Student: The target is a STAS domain-containing protein from a Calditrichota bacterium, possibly just one domain of it: MEFSYHQTGEVVQVKICGEVGQENIPELMKQMRLLLTKDFREVVFDLTEVPGITSAMIGKFLMFYKNTAARGIRMRIKGVNKGIYGYFQTLRINELFPVEP

The starting design is an 85-residue minibinder: SAELDKALYEAEDALNEEDIDSDKLFDAMDKLRVLMASDDYFYRHVGIVFMQNAVDKIPSKEDAAEYLKEIKENEKKLAEAIAAQ

Modelled complex:
């Protein structure tokens, strides 16, 4: 699993590459904590190169959302494949923040 | 709510443990039921997702089956509640 990010103005783009398994959750949490120390108004997670997602990973996105919402920071996810998009729809996560293929 | 946040963070802390024992796992699941029963859609969403994470830690698929049914019921109820608004 790889993370890269790029900030343009008040928008942070975060690209995640590869599968996110249980062994990668500590690094995901570390990167999310580091993001929350930065000054921005919107964060966009690009999951184009993520083939699958676990409930543990979705849980970390929800906890991140709770923190960003408390600070007035907009969050969205893009580039999810059909399987991941269906899973987010079943859980109705897109009622909390935008999720786009 | 302060009560929902307490349940959420306690359940998260328990689920983050590398080798959670079954007593702690089932205690966490009880806290997640508080979240899933709330009238706040965020806590219901996170409760359902964390419950799936908890159930994934149950070694026996037979023992896990009843909890998977519980998750599906709560997913359905949440979807129906959102659609009714």
């Amino acid at each position: 699993m790889e993370f890269s990010y790029h900030q343009t103005g008040e928008v942070v783009q975060v690209k995640i590459c590869g599968e996110v398994g249980q062994e990668n959750i500590p690094e995901l949490m570390k990167q999310m904590r580091l993001l929350l120390t930065k000054d921005f108004r919107e964060v966009v997670f690009d999951l184009t190169e993520v083939p699958g997602i676990t409930s543990a990973m979705i849980g970390k996105f929800l906890m991140f959302y709770k923190n960003t919402a408390a600070r007035g920071i907009r969050m969205r996810i893009k580039g999810v494949n059909k399987g991941i998009y269906g899973y987010f729809q079943t859980l109705r996560i897109n009622e909390l923040f935008p999720v786009e293929p | 709510s302060a009560e929902l946040d307490k349940a959420l963070y306690e359940a998260e802390d328990a689920l983050n443990e590398e080798d959670i024992d079954s007593d702690k796992l089932f205690d966490a699941m009880d806290k997640l039921r508080v979240l899933m029963a709330s009238d706040d859609y965020f806590y219901r969403h996170v409760g359902i997702v964390f419950m799936q994470n908890a159930v994934d830690k149950i070694p026996s698929k037979e023992d896990a089956a009843e909890y998977l049914k519980e998750i599906k019921e709560n997913e359905k109820k949440l979807a129906e509640a959102i659609a009714a608004q």

Where do they meet?

Tutor: Binder helices 1 and 3 cover a largely helical site, with helix 4 at its edge. The target offers nonpolar Ile58, Leu62, Met63, Leu91 and Leu96, alongside charged Lys60, Lys66, Arg92 and Glu95. Every structure and binding outcome here is a computed prediction, not a measurement.

Student: I'll call the best design so far the parent sequence. The first trial is p.Asp5Ala, in helix 1, where Asp5 forms a salt bridge with target Lys66. Which way does binding move?

Tutor: Predicted binding deteriorates sharply. Alanine makes no lasting target contact, so the lost charge pair probably matters. Asp5 stays.

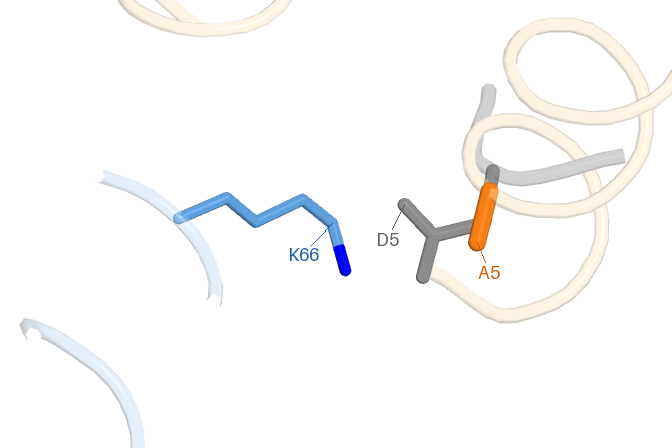
The p.Asp5Ala edit beside target Lys66, with the old side chain gray, the new one orange and target residues blue. Only one of the repeated predictions is pictured each time, with dashes for its possible hydrogen bonds; the discussion ignores those that don't recur across predictions.

Student: Binder Glu12, also in helix 1, forms a salt bridge with target Lys60 and rests against target Met63. Does p.Glu12Asn make the binder stick better?

Tutor: No, it makes predicted binding worse. Asparagine hydrogen-bonds to target Lys60 but leaves target Met63, and a neutral partner probably suits the lysine less. Glu12 stays.

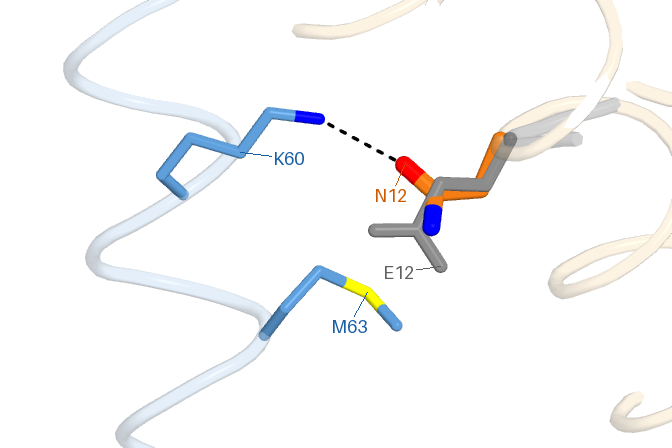
The p.Glu12Asn edit with target Lys60 and Met63.

Student: The binder's last residue, Gln85, has no stable target contact. With p.Gln85Leu, would binding get stronger?

Tutor: No, it is expected to stay about the same. Leucine finds no partner either, and the edit is dropped.

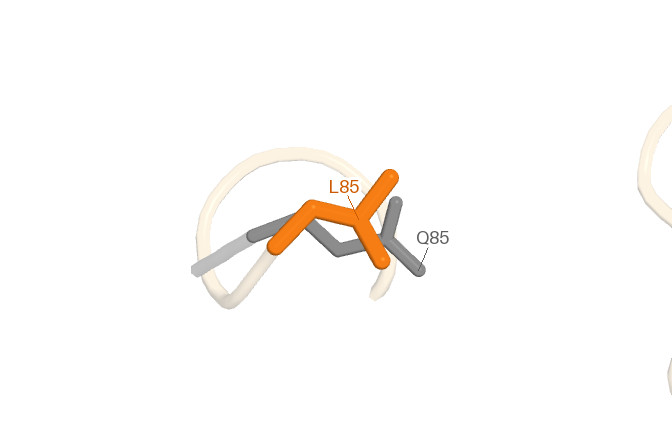
The p.Gln85Leu edit, with no target residue close enough to draw.

Student: In binder helix 3, Val49 nestles against target Ser55, Ile58, Leu62 and Leu91. What follows from p.Val49Leu?

Tutor: Modelled binding deteriorates greatly. Leucine keeps those neighbours and adds target Gly59, but the backbone hydrogen bond between binder Asn53 and target Ser55 disappears. The larger side chain may wedge the surfaces apart. Val49 remains.

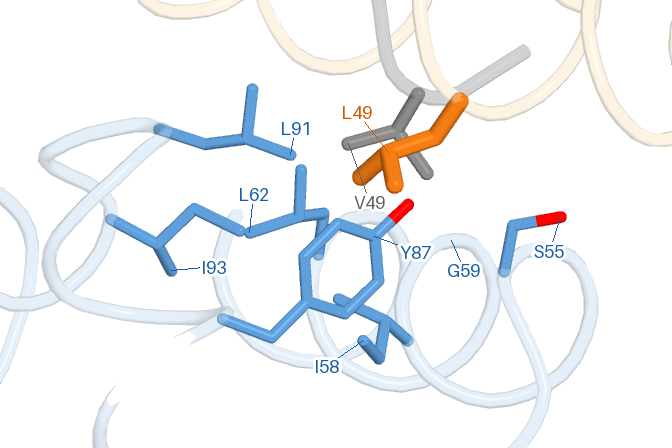
The p.Val49Leu edit among target Ser55, Ile58, Gly59, Leu62 and Leu91.

Student: Asn16, in binder helix 1, hydrogen-bonds to target Lys60. Does p.Asn16Asp give a better hold?

Tutor: Yes, it improves predicted binding. The hydrogen bond becomes a salt bridge. Aspartate adds negative charge with almost the same shape, plausibly joining binder Glu12 in attracting that lysine. The edit enters the parent sequence.

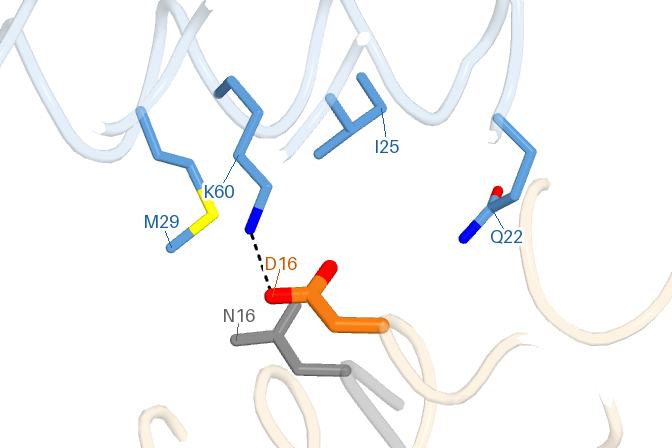
The p.Asn16Asp edit with target Gln22, Ile25, Met29 and Lys60.

Student: Would p.Glu12Ser, replacing the glutamate against target Lys60 and Met63, strengthen binding?

Tutor: No, it is predicted to weaken greatly. Serine still touches target Met63 but offers target Lys60 only a hydrogen bond. Binder Leu15 gains a backbone hydrogen bond with target Gln22, while binder Asp56 loses its bond to target Ser55. Binder Asp16 apparently cannot cover for the missing charge, so Glu12 stays.

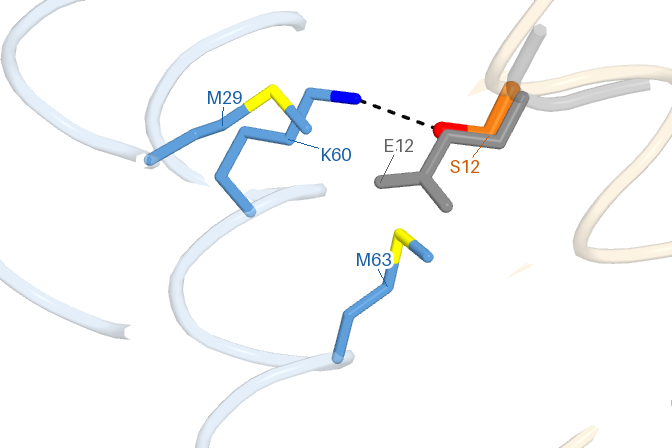
The p.Glu12Ser edit with target Met29, Lys60 and Met63.

Student: And which direction does p.Glu12Asp take, at that same position?

Tutor: Computed binding deteriorates. Both the salt bridge to target Lys60 and the contact with target Met63 survive, so the contacts don't explain it. Shorter reach might strain the pairing. The parent sequence is unchanged.

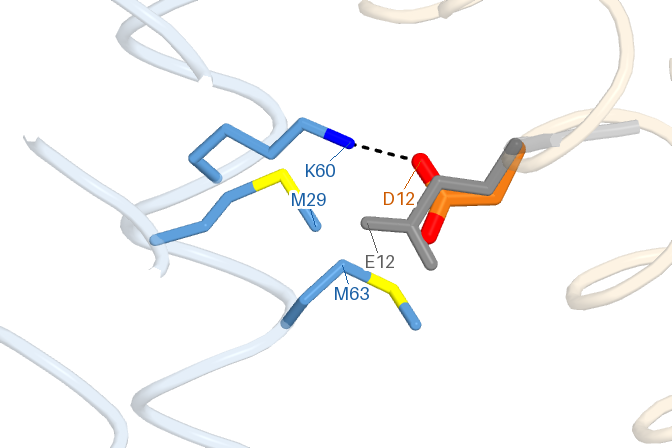
The p.Glu12Asp edit with target Met29, Lys60 and Met63.

Student: Ile20 sits in a binder loop without a regular target partner. Does p.Ile20Pro help the binder stick?

Tutor: No, predicted binding stays roughly where it was. Proline has no partner either, and a new hydrogen bond from binder Lys57 to target Gln22 brings no evident benefit. Ile20 is kept.

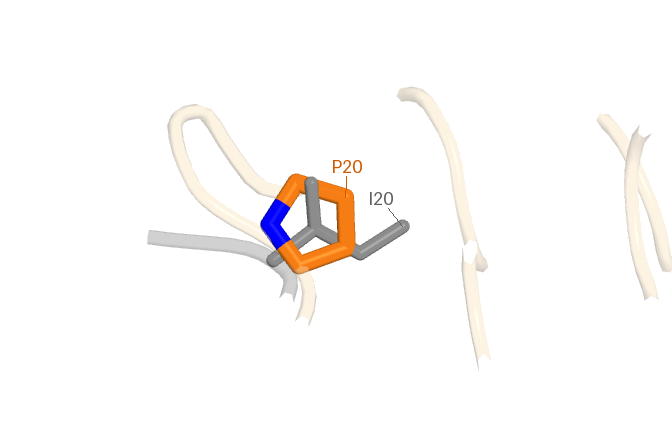
The p.Ile20Pro edit, with no target residue near enough to show.

Student: Phe42, in binder helix 3, lies against target Leu62, Tyr65 and Lys66. If the binder carried p.Phe42Trp, would binding get stronger?

Tutor: No, in the model it would weaken. Tryptophan touches target Met63, Tyr65, Lys66 and Leu96 but gives up target Leu62, and binder His45 loses its hydrogen bond to the backbone of target Arg92. The larger ring probably fits less neatly. Phe42 stays.

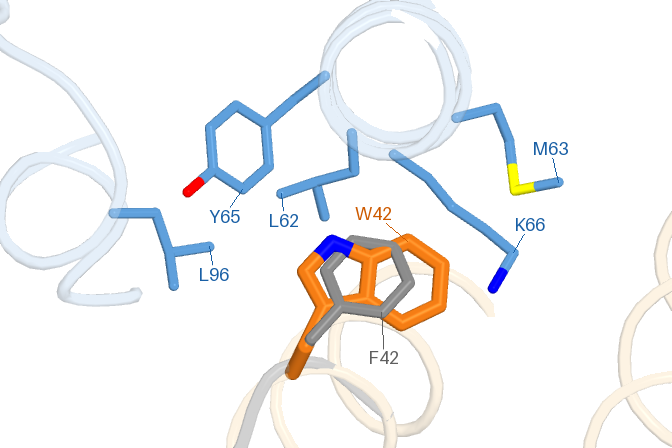
The p.Phe42Trp edit with target Leu62, Met63, Tyr65, Lys66 and Leu96.

Student: One helical turn along, binder Val46 contacts target Leu62. How does binding change with p.Val46Asp?

Tutor: It is predicted to deteriorate severely. No reliable bound arrangement emerges, so the new contacts are unknown. Burying a charge against leucine is the likely problem, and the edit is discarded.

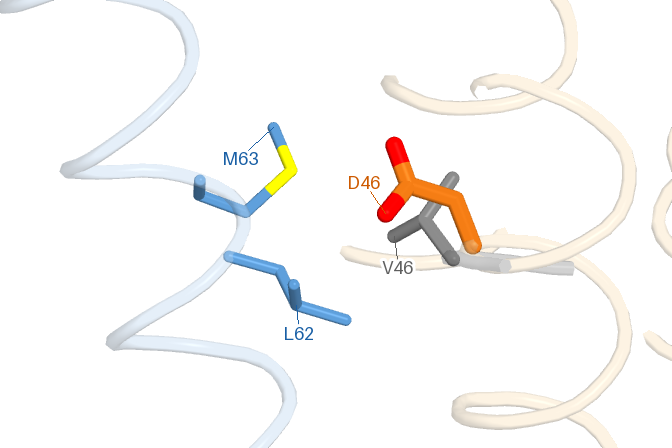
The p.Val46Asp variant laid onto the earlier design's pose, with target Leu62 and Met63.

Student: Does p.Val46Leu, at that same contact with target Leu62, make it stick better?

Tutor: No, modelled binding is worse. Leucine retains the contact and binder Phe42 reaches target Leu96, but binder His45 again loses its bond to the backbone of target Arg92. The position seems to prefer something both nonpolar and compact, and Val46 remains.

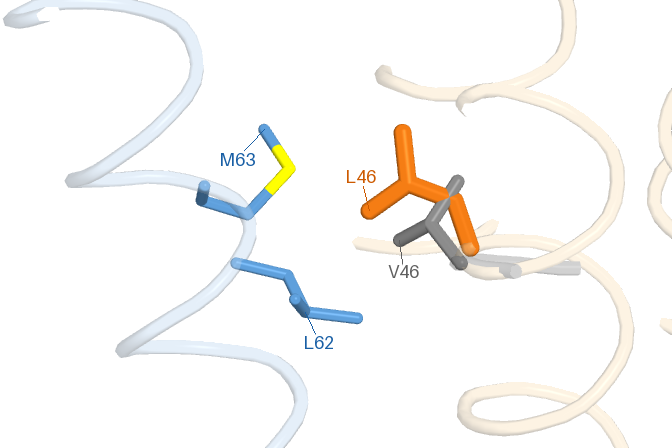
The p.Val46Leu edit with target Leu62 and Met63.

Student: Next door, binder His45 makes that backbone bond and leans on target Arg92 and Leu96. Would p.His45Arg strengthen binding?

Tutor: Yes, it is predicted to get stronger. Arginine keeps those contacts, adding a hydrogen bond to the backbone of target Leu91 and a salt bridge with target Glu95. Its length and positive charge likely suit these oxygen atoms. Binder Phe42 and Ile48 also pick up target Leu96 and Leu91 respectively, and binder Tyr43 gains a hydrogen bond to target Lys66, though binder Ile82 leaves target Glu95. Arg45 joins Asp16 in the parent sequence.

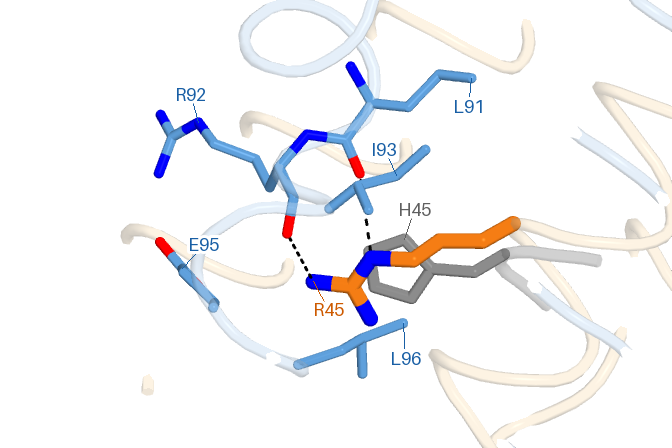
The p.His45Arg edit with target Leu91, Arg92, Ile93, Glu95 and Leu96.

Student: On this parent sequence, Glu12 still meets target Lys60 and Met63. Which way does p.Glu12Asp move binding now?

Tutor: The prediction shows no real change. Aspartate again keeps the salt bridge and packing, so its earlier cost seems to depend on the surrounding sequence. Glu12 is retained.

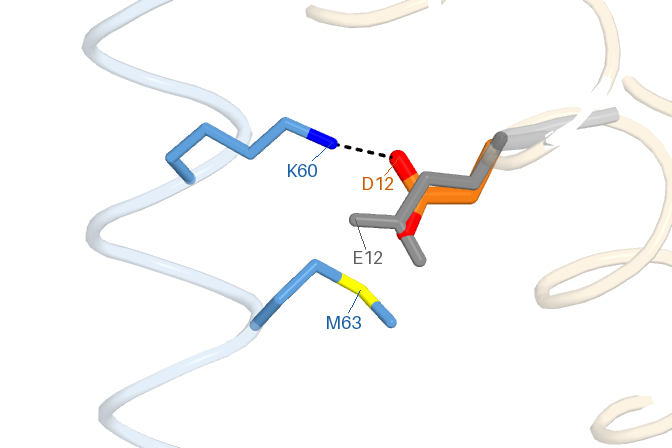
The p.Glu12Asp edit with target Lys60 and Met63.

Student: Does replacing that glutamate with a ring, p.Glu12Phe, improve the hold?

Tutor: No, it makes predicted binding far worse. Phenylalanine lies against target Met29, Lys60 and Met63, but the salt bridge goes, as does binder Tyr43's hydrogen bond to target Lys66. Extra packing apparently cannot replace the charge. Glu12 stays.

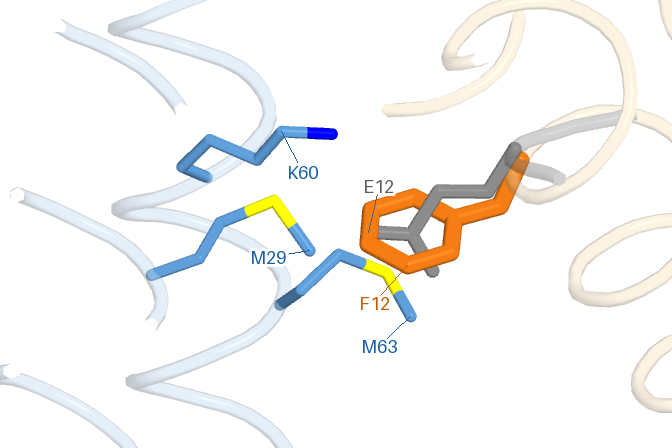
The p.Glu12Phe edit with target Met29, Lys60 and Met63.

Student: Ile48, in binder helix 3, rests on target Leu91. Would binding be stronger with p.Ile48Gln?

Tutor: No, it is expected to weaken sharply. Glutamine only grazes that leucine. Binder Asp56 also loses its hydrogen bond to target Ser55, and binder Glu75 its contact with target Thr90. A polar side chain probably loosens this nonpolar patch, so Ile48 remains.

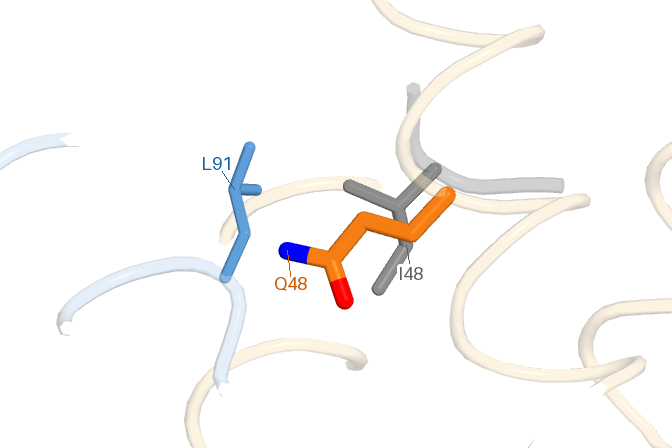
The p.Ile48Gln edit with target Leu91.

Student: Leu15, in binder helix 1, just brushes target Gln22. What is the direction for p.Leu15Glu?

Tutor: Predicted binding deteriorates. Glutamate makes the same faint contact, while binder Arg45 loses its salt bridge with target Glu95. The local contacts don't explain why. Leu15 stays.

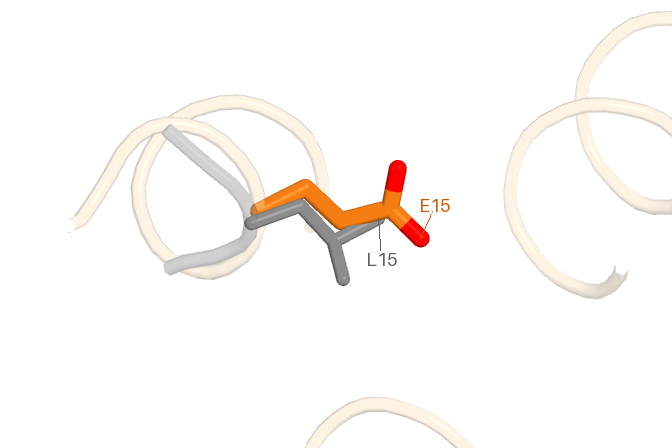
The p.Leu15Glu edit, with no target residue close enough to draw.

Student: Which design comes out best overall?

Tutor: The one carrying p.Asn16Asp + p.His45Arg, with a confidently modelled interface and far better predicted binding than the start: SAELDKALYEAEDALDEEDIDSDKLFDAMDKLRVLMASDDYFYRRVGIVFMQNAVDKIPSKEDAAEYLKEIKENEKKLAEAIAAQ

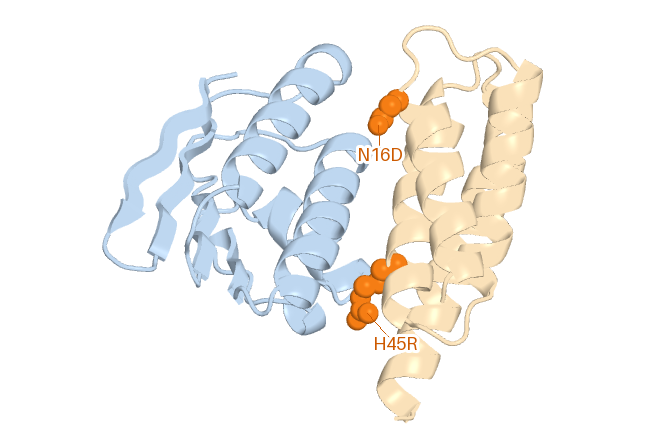
The final complex, with the target pale blue, the binder pale orange and the side chains changed by p.Asn16Asp + p.His45Arg as orange spheres.

Student: So what does this target want from a binder?

Tutor: The predictions favor acidic side chains on binder helix 1: Asp5 for target Lys66, and Glu12 and Asp16 for target Lys60. Aspartate at position 12 is tolerated in the design carrying Arg45. On helix 3, they favor that arginine reaching target Glu95 and the nearby backbone, and a closely fitted nonpolar face, with Phe42, Val46 and Val49 around target Leu62 and Ile48 on target Leu91. They disfavor removing the charge at binder positions 5 or 12, adding bulk at 42, 46 or 49, placing an acid at 15 or 46, and putting polar glutamine at 48.